The target is a Holliday junction resolvase: MSQARKHRGYRSQKVVAEYLAANGFAYAESTGAGRQGTDITGTVGIDWEVKARAGFSPGATLKQLKDRGSKLDLKVAVLRLNGQGEASIGDWVALLSFEQLVALLREAGYGDK

The starting binder is a nanobody: QVQLVESGGGLVQAGGSLRLSCAASRSDVRIDVMGWYRQAPGKQRELVAEIEEDGKTRYADSVKGRFTIARDNAKNTAYLQMNSLKPEDTAVYYCLALAKDNGFSWLWGQGTQVTVSS

Modelled complex:
Amino acid sequence: MSQARKHRGYRSQKVVAEYLAANGFAYAESTGAGRQGTDITGTVGIDWEVKARAGFSPGATLKQLKDRGSKLDLKVAVLRLNGQGEASIGDWVALLSFEQLVALLREAGYGDK
Amino acid sequence: QVQLVESGGGLVQAGGSLRLSCAASRSDVRIDVMGWYRQAPGKQRELVAEIEEDGKTRYADSVKGRFTIARDNAKNTAYLQMNSLKPEDTAVYYCLALAKDNGFSWLWGQGTQVTVSS
């Protein structure tokens, strides 16, 4: 992995934390390099993985999240695709299991009564 | 549709004990994981303890050795035994559960106050 790819990974985590902090997760912070567990702390109940490369496996990513940390956590990956800059964070991809998405949709009011 | 009913909070002297209970309102719902978060005034919520259906547990470092979580699967009820309580344990304690029987859902209790006086 190139030094530029490692720097892009670190910056991507920081950008996610800053976005979250500005959007209702006041204590969101990126974790340090080489630490196990969530890539973003300060978001109680959510376990994050931030990936800044095109060559990822959705299944492996979801398994990594499910196998770590609290089982009560919402498990989310944030994917910065090749060609996406930091200013376009609103367009970065979120990856989560379908059952989690359906649960969130019901909480947001899209489900039948 | 499924609610968590919490009980067992209150005021206690430092060094004392309390036992919290958290029961799902329906017994026909499979509860995968149950646990407690707590939130002290001016602080973030933090995980206290959780227990999986098979009995596997996880604890925050700050409570290891003092708190014990257990569950009764037949009653869909979790219990948090809190021993050697300290003033810094003062918080609202929220039961949380992950249900998978009527669809996937996170369930939150209303919270119960625990106050530990010095």

The site combines the target's G69–D73 loop and adjoining strand residue L74, a helical face bearing E99, Q100, A103 and R106, and loop residues around Y27 and V44. The binder's CDR1 and CDR2 meet the G69–D73 loop, its CDR3 spans that loop and the helix, and its framework covers target Y27 and V44.

Numbering is sequential along each chain, not by an antibody scheme. All structures and binding effects here are computed, not measured. Each step changes the template, meaning the best design so far.

## Step 1: G35I

G35I, in CDR1, probably impairs binding severely. The glycine only grazes target L72, and with isoleucine the complex cannot be modelled reliably. There may be no room for a branched side chain here, and the template keeps its glycine.

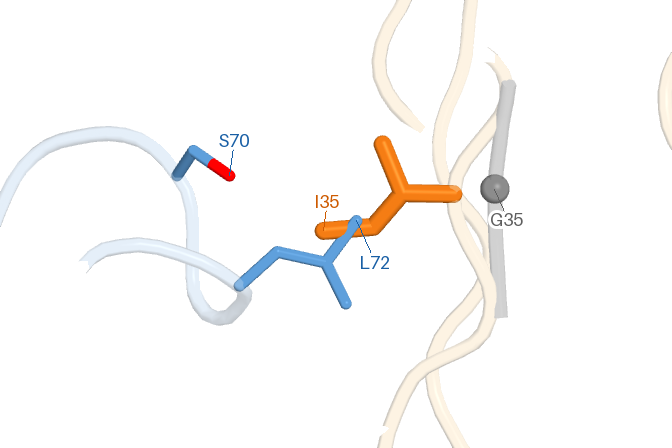
G35I laid onto the template's pose near target S70 and L72, with the old side chain gray, the new one orange and target residues blue. Dashes in these pictures mark polar contacts in a single prediction; the discussion ignores those that don't recur across predictions.

## Step 2: L96F

With L96F in CDR3, the binder's hold is predicted to loosen. Both side chains rest against target L72, but binder S105 loses its hydrogen bond to target R106, and binder K100 comes near the like charge of target K66. The larger ring may displace CDR3, and leucine stays.

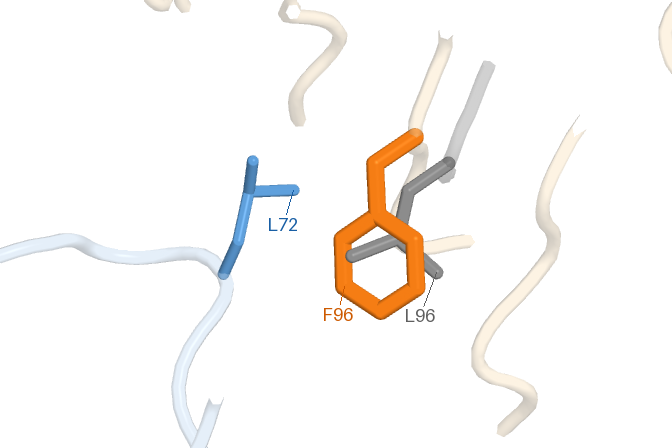
L96F beside target L72.

## Step 3: V33D

Swapping in V33D, in CDR1, should leave an about equally good binder. Valine lies against target K71 and L72, whereas aspartate only brushes them, and binder Y37 loses its hydrogen bond to target D73. New contacts, from binder Q44 to target G42 and binder L98 to target L72, may compensate. The template is unchanged.

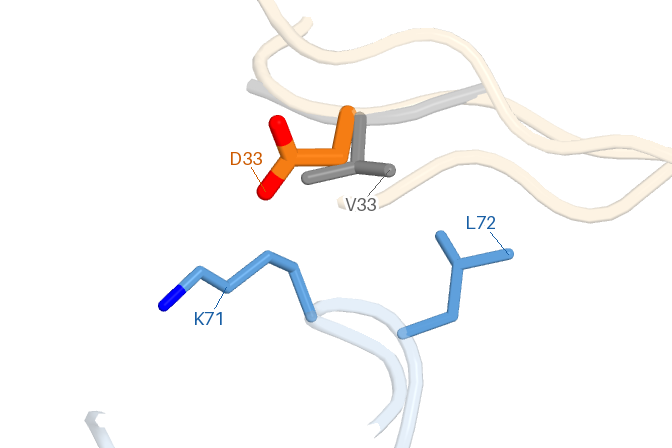
V33D beside target K71 and L72.

## Step 4: L96N and L98R

In the presence of L96N and L98R, both in CDR3, predicted binding is diminished. Asparagine still meets target L72, and arginine hydrogen-bonds to the backbone of target K71, which leucine hardly reached. However, binder F104 and S105 both lose their hydrogen bonds to target R106, perhaps outweighing that gain. Neither change is kept.

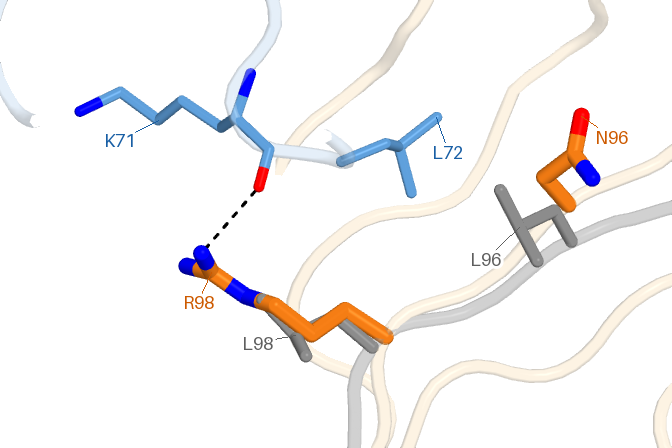
L96N and L98R beside target K71 and L72.

## Step 5: R58S and F104L

After R58S in CDR2 and F104L in CDR3, the binder is expected to hold about as tightly as the template. Serine gives up the arginine's contact with target G69. Leucine loses target A103 but retains E99, Q100 and the backbone hydrogen bond to R106. The separate effects cannot be read from this pair, and the template stands.

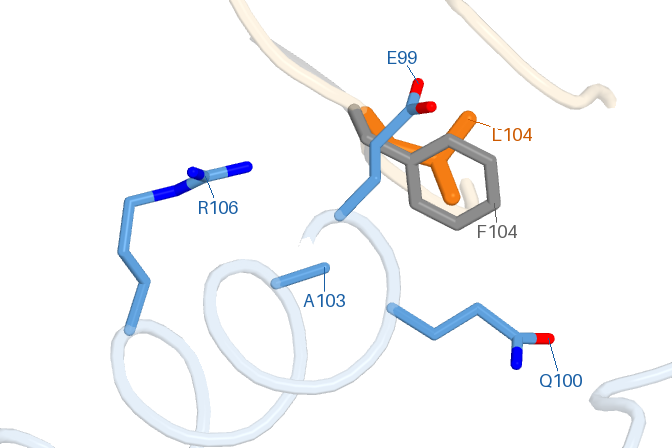
F104L against target E99, Q100, A103 and R106.

## Step 6: V33R and A97N

V33R in CDR1 with A97N in CDR3 greatly weakens predicted binding. No dependable complex emerges. Arginine would bring positive charge where valine met target K71 and L72, and asparagine adds polar bulk where alanine skimmed L72. Either could be responsible, and both are dropped.

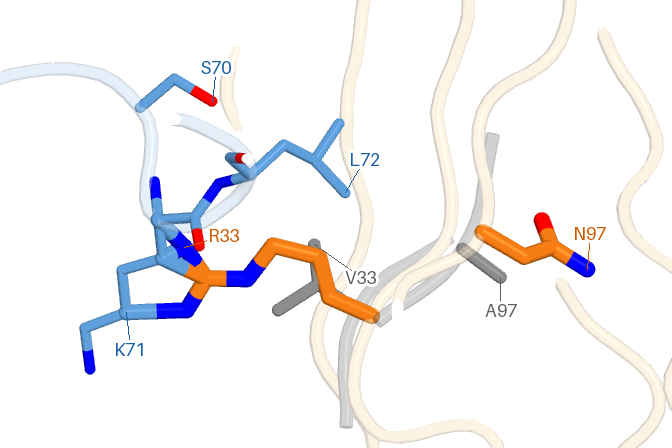
V33R and A97N near target S70, K71 and L72.

## Step 7: G35R and L98G

G35R in CDR1 with L98G in CDR3 probably impairs binding badly. Both original residues sit at the fringe of target L72, and the variant has no convincing placement. Crowding at binder position 35 would fit step 1, though glycine may also loosen CDR3. The pair is discarded.

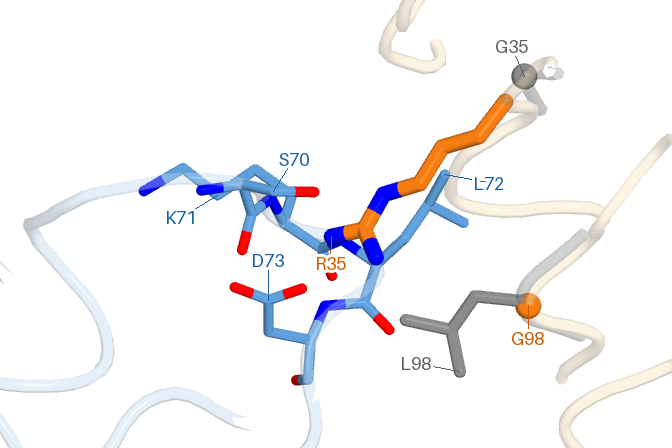
G35R and L98G laid onto the template's pose near target S70, K71, L72 and D73.

## Step 8: L96N and F104N

With L96N and F104N together in CDR3, the modelled hold loosens drastically. The binding mode becomes uncertain. Small polar amides replace the hydrophobic groups covering target L72 and the helix, plausibly weakening both patches at once. Neither goes forward.

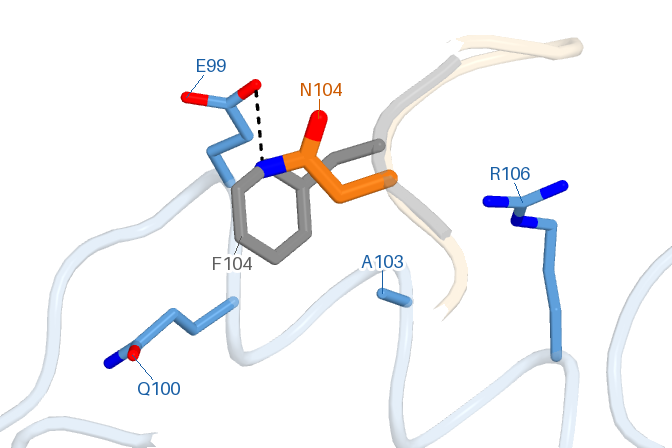
F104N near target E99, Q100, A103 and R106.

## Step 9: E50R

Swapping in E50R, in CDR2, is predicted to leave a far weaker binder. The glutamate sits against target S70 and hydrogen-bonds to it and to the K71 backbone, while the arginine variant finds no reliable position. Arginine is longer, oppositely charged and a hydrogen-bond donor, so it probably cannot reproduce that fit. Glutamate stays.

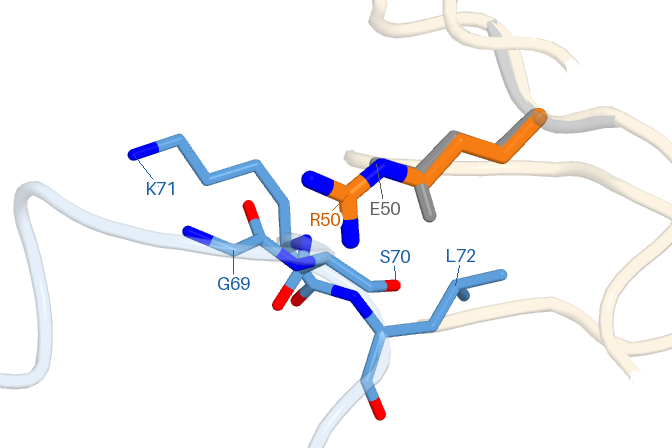
E50R laid onto the template's pose near target G69, S70, K71 and L72.

## Step 10: V33A and F104H

In the presence of V33A in CDR1 and F104H in CDR3, computed binding is diminished. Alanine keeps target L72 but loses K71, and histidine keeps the phenylalanine's contacts except target Q100. Binder D32 and E52 gain salt bridges to target K71, apparently too little to repay the lost packing. Both changes are set aside.

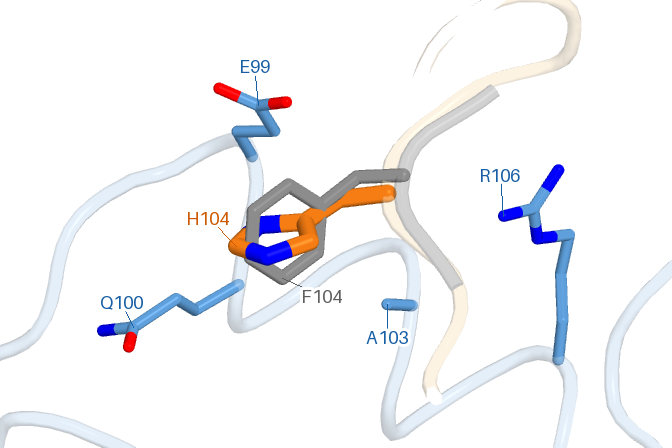
F104H against target E99, Q100, A103 and R106.

## Step 11: M34K and K100N

After M34K in CDR1 and K100N in CDR3, the binder should hold far more loosely than the template. No trustworthy arrangement is found. Asparagine cannot form the lysine's salt bridge to target E99. The methionine scarcely meets target L72, but this position usually faces the nanobody core, where a charge could disturb the fold. Neither change is retained.

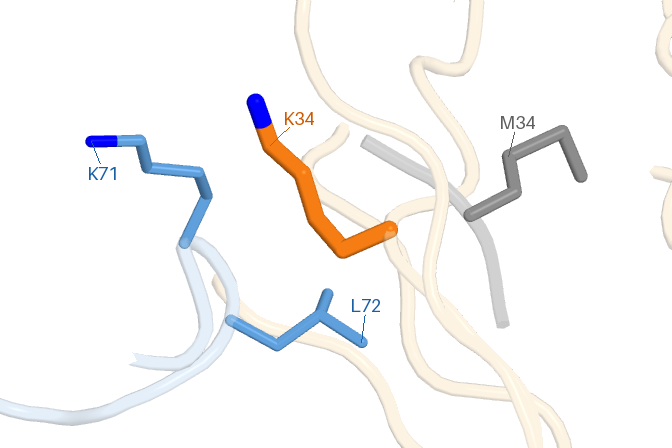
M34K laid onto the template's pose near target K71 and L72.

## Step 12: E50K and F104D

E50K in CDR2 with F104D in CDR3 sharply weakens predicted binding. The modelled complex is again unreliable. Lysine reverses the charge facing target S70 and K71, while aspartate puts an acid where phenylalanine lay against target E99. Both are plausible liabilities, and the template stands.

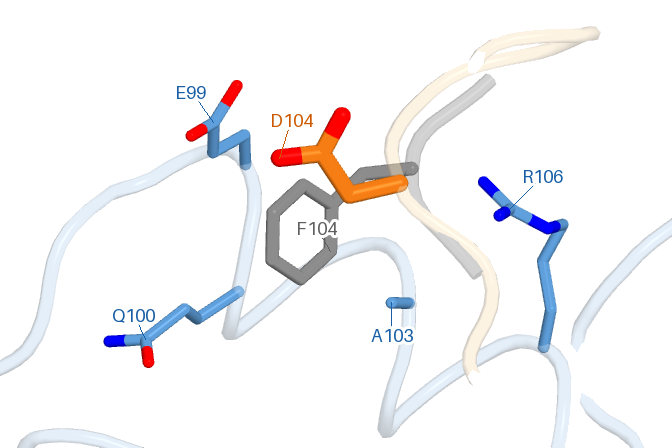
F104D laid onto the template's pose near target E99, Q100, A103 and R106.

## Step 13: E50D

E50D, in CDR2, probably impairs binding. Aspartate still hydrogen-bonds to target S70, but loses the packing there and the bond to the K71 backbone. Binder E52 gains a salt bridge to target K71, yet the result suggests that reach matters as well as charge. Glutamate remains.

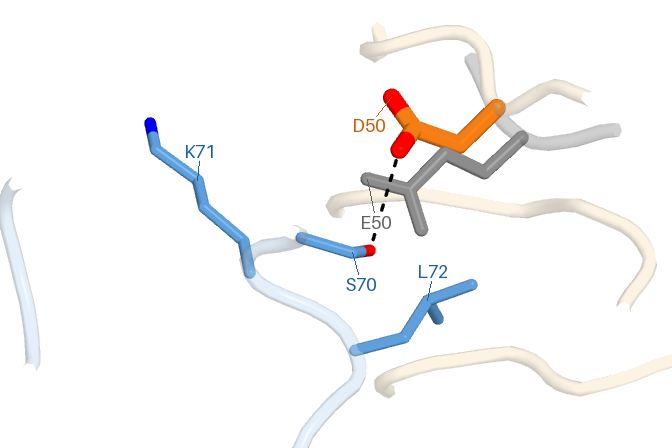
E50D beside target S70, K71 and L72.

## Step 14: E50I and S105Y

With E50I in CDR2 and S105Y in CDR3, the hold is expected to loosen greatly. The binder has no well-defined position. Isoleucine cannot make the glutamate's hydrogen bonds to target S70 and K71, and tyrosine may be too bulky to copy the serine's bond to target R106. Both are left behind.

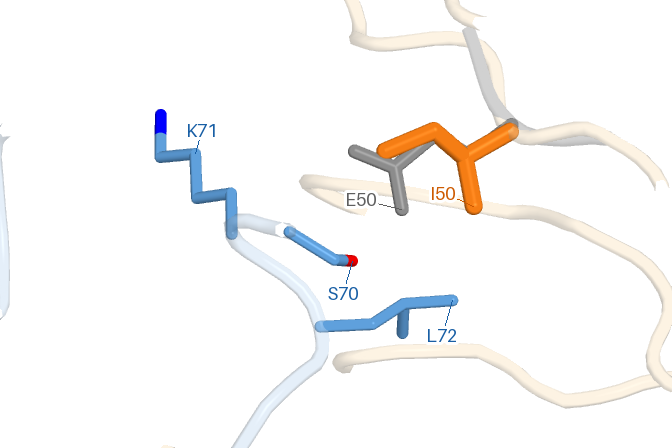
E50I near target S70, K71 and L72.

## Step 15: F104L

Swapping in F104L alone, in CDR3, is predicted to leave a stronger binder. Leucine stays against target E99 and Q100, while the A103 contact and the backbone bond to R106 drop out of this model, so the contacts do not explain the gain. Comparison with step 5 suggests that R58S cancelled the benefit there. F104L enters the template.

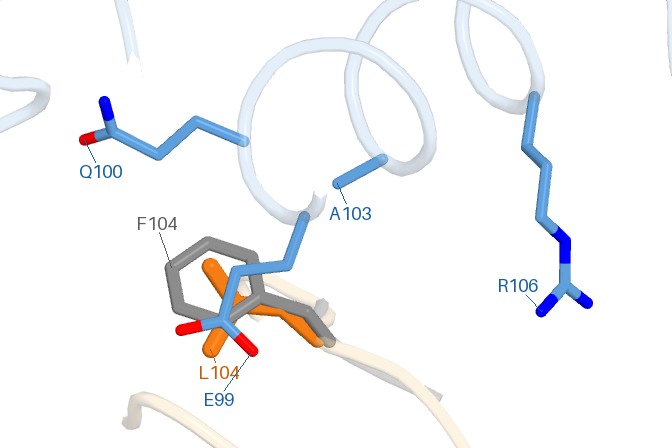
F104L against target E99, Q100, A103 and R106.

## Step 16: L96I and K100R

In the presence of L96I and K100R, both in CDR3, modelled binding is enhanced. Isoleucine keeps the contact with target L72, arginine keeps the salt bridge to target E99, and binder Q44 now rests on target V44. These conservative changes may refine the fit, though neither can be credited alone. Both join the template.

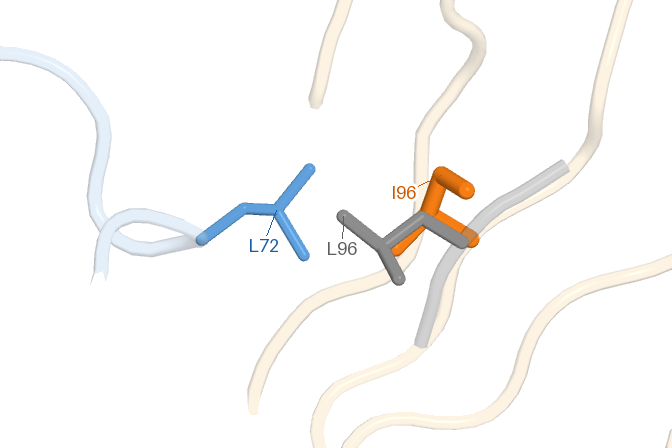
L96I beside target L72.

## Step 17: L104Q

After L104Q in CDR3, the binder is expected to hold more loosely than the template. In this template, leucine meets target E99 and Q100 and again has its backbone bond to R106. Glutamine preserves all but the Q100 contact, suggesting that a nonpolar side chain covers this helical surface better. Leucine stays.

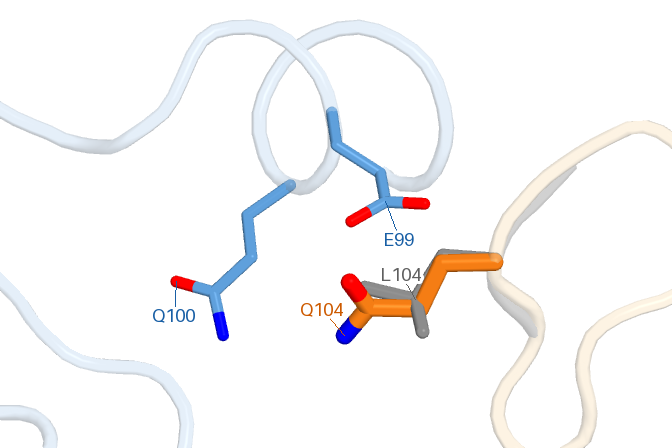
L104Q beside target E99 and Q100.

## The resulting design

The best design carries L96I, K100R and F104L, has a confidently modelled interface, and is predicted to bind far better than the start: QVQLVESGGGLVQAGGSLRLSCAASRSDVRIDVMGWYRQAPGKQRELVAEIEEDGKTRYADSVKGRFTIARDNAKNTAYLQMNSLKPEDTAVYYCIALARDNGLSWLWGQGTQVTVSS

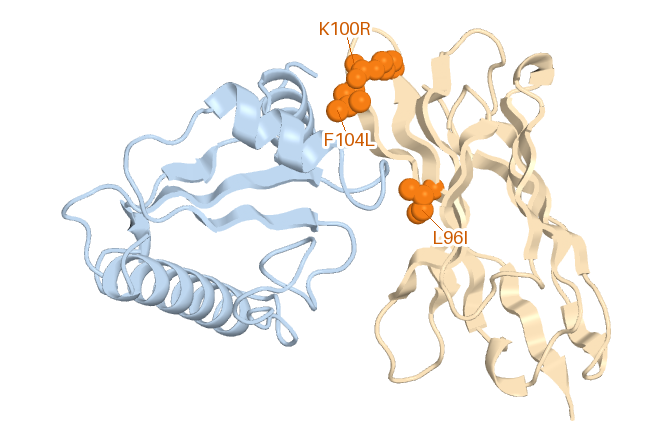
The final complex, with the target pale blue, the binder pale orange and side chains that differ from the start as orange spheres.

## What this target wants

At the target's S70–L72 loop, the predictions favor glutamate at binder position 50, long enough to hydrogen-bond to both S70 and the K71 backbone. They also favor a medium aliphatic residue at binder 96 against target L72. Binder 33 accepts valine or aspartate, and R58 seems worth keeping against target G69.

At the target helix, they favor leucine at binder 104 over phenylalanine or glutamine, and a positive side chain at binder 100 opposite target E99, arginine in the best design. Binder S105 bonds to target R106, while W106 links the helix to target L72 and L74, and framework Y37 and Q44 cover target V44. These last three binder residues were never varied.

The predictions argue against bulk at binder 35, a shorter or positive side chain at 50, phenylalanine at 96, and polar replacements at 104. Asparagine at 96 also looks unpromising, though it was tried only alongside other changes.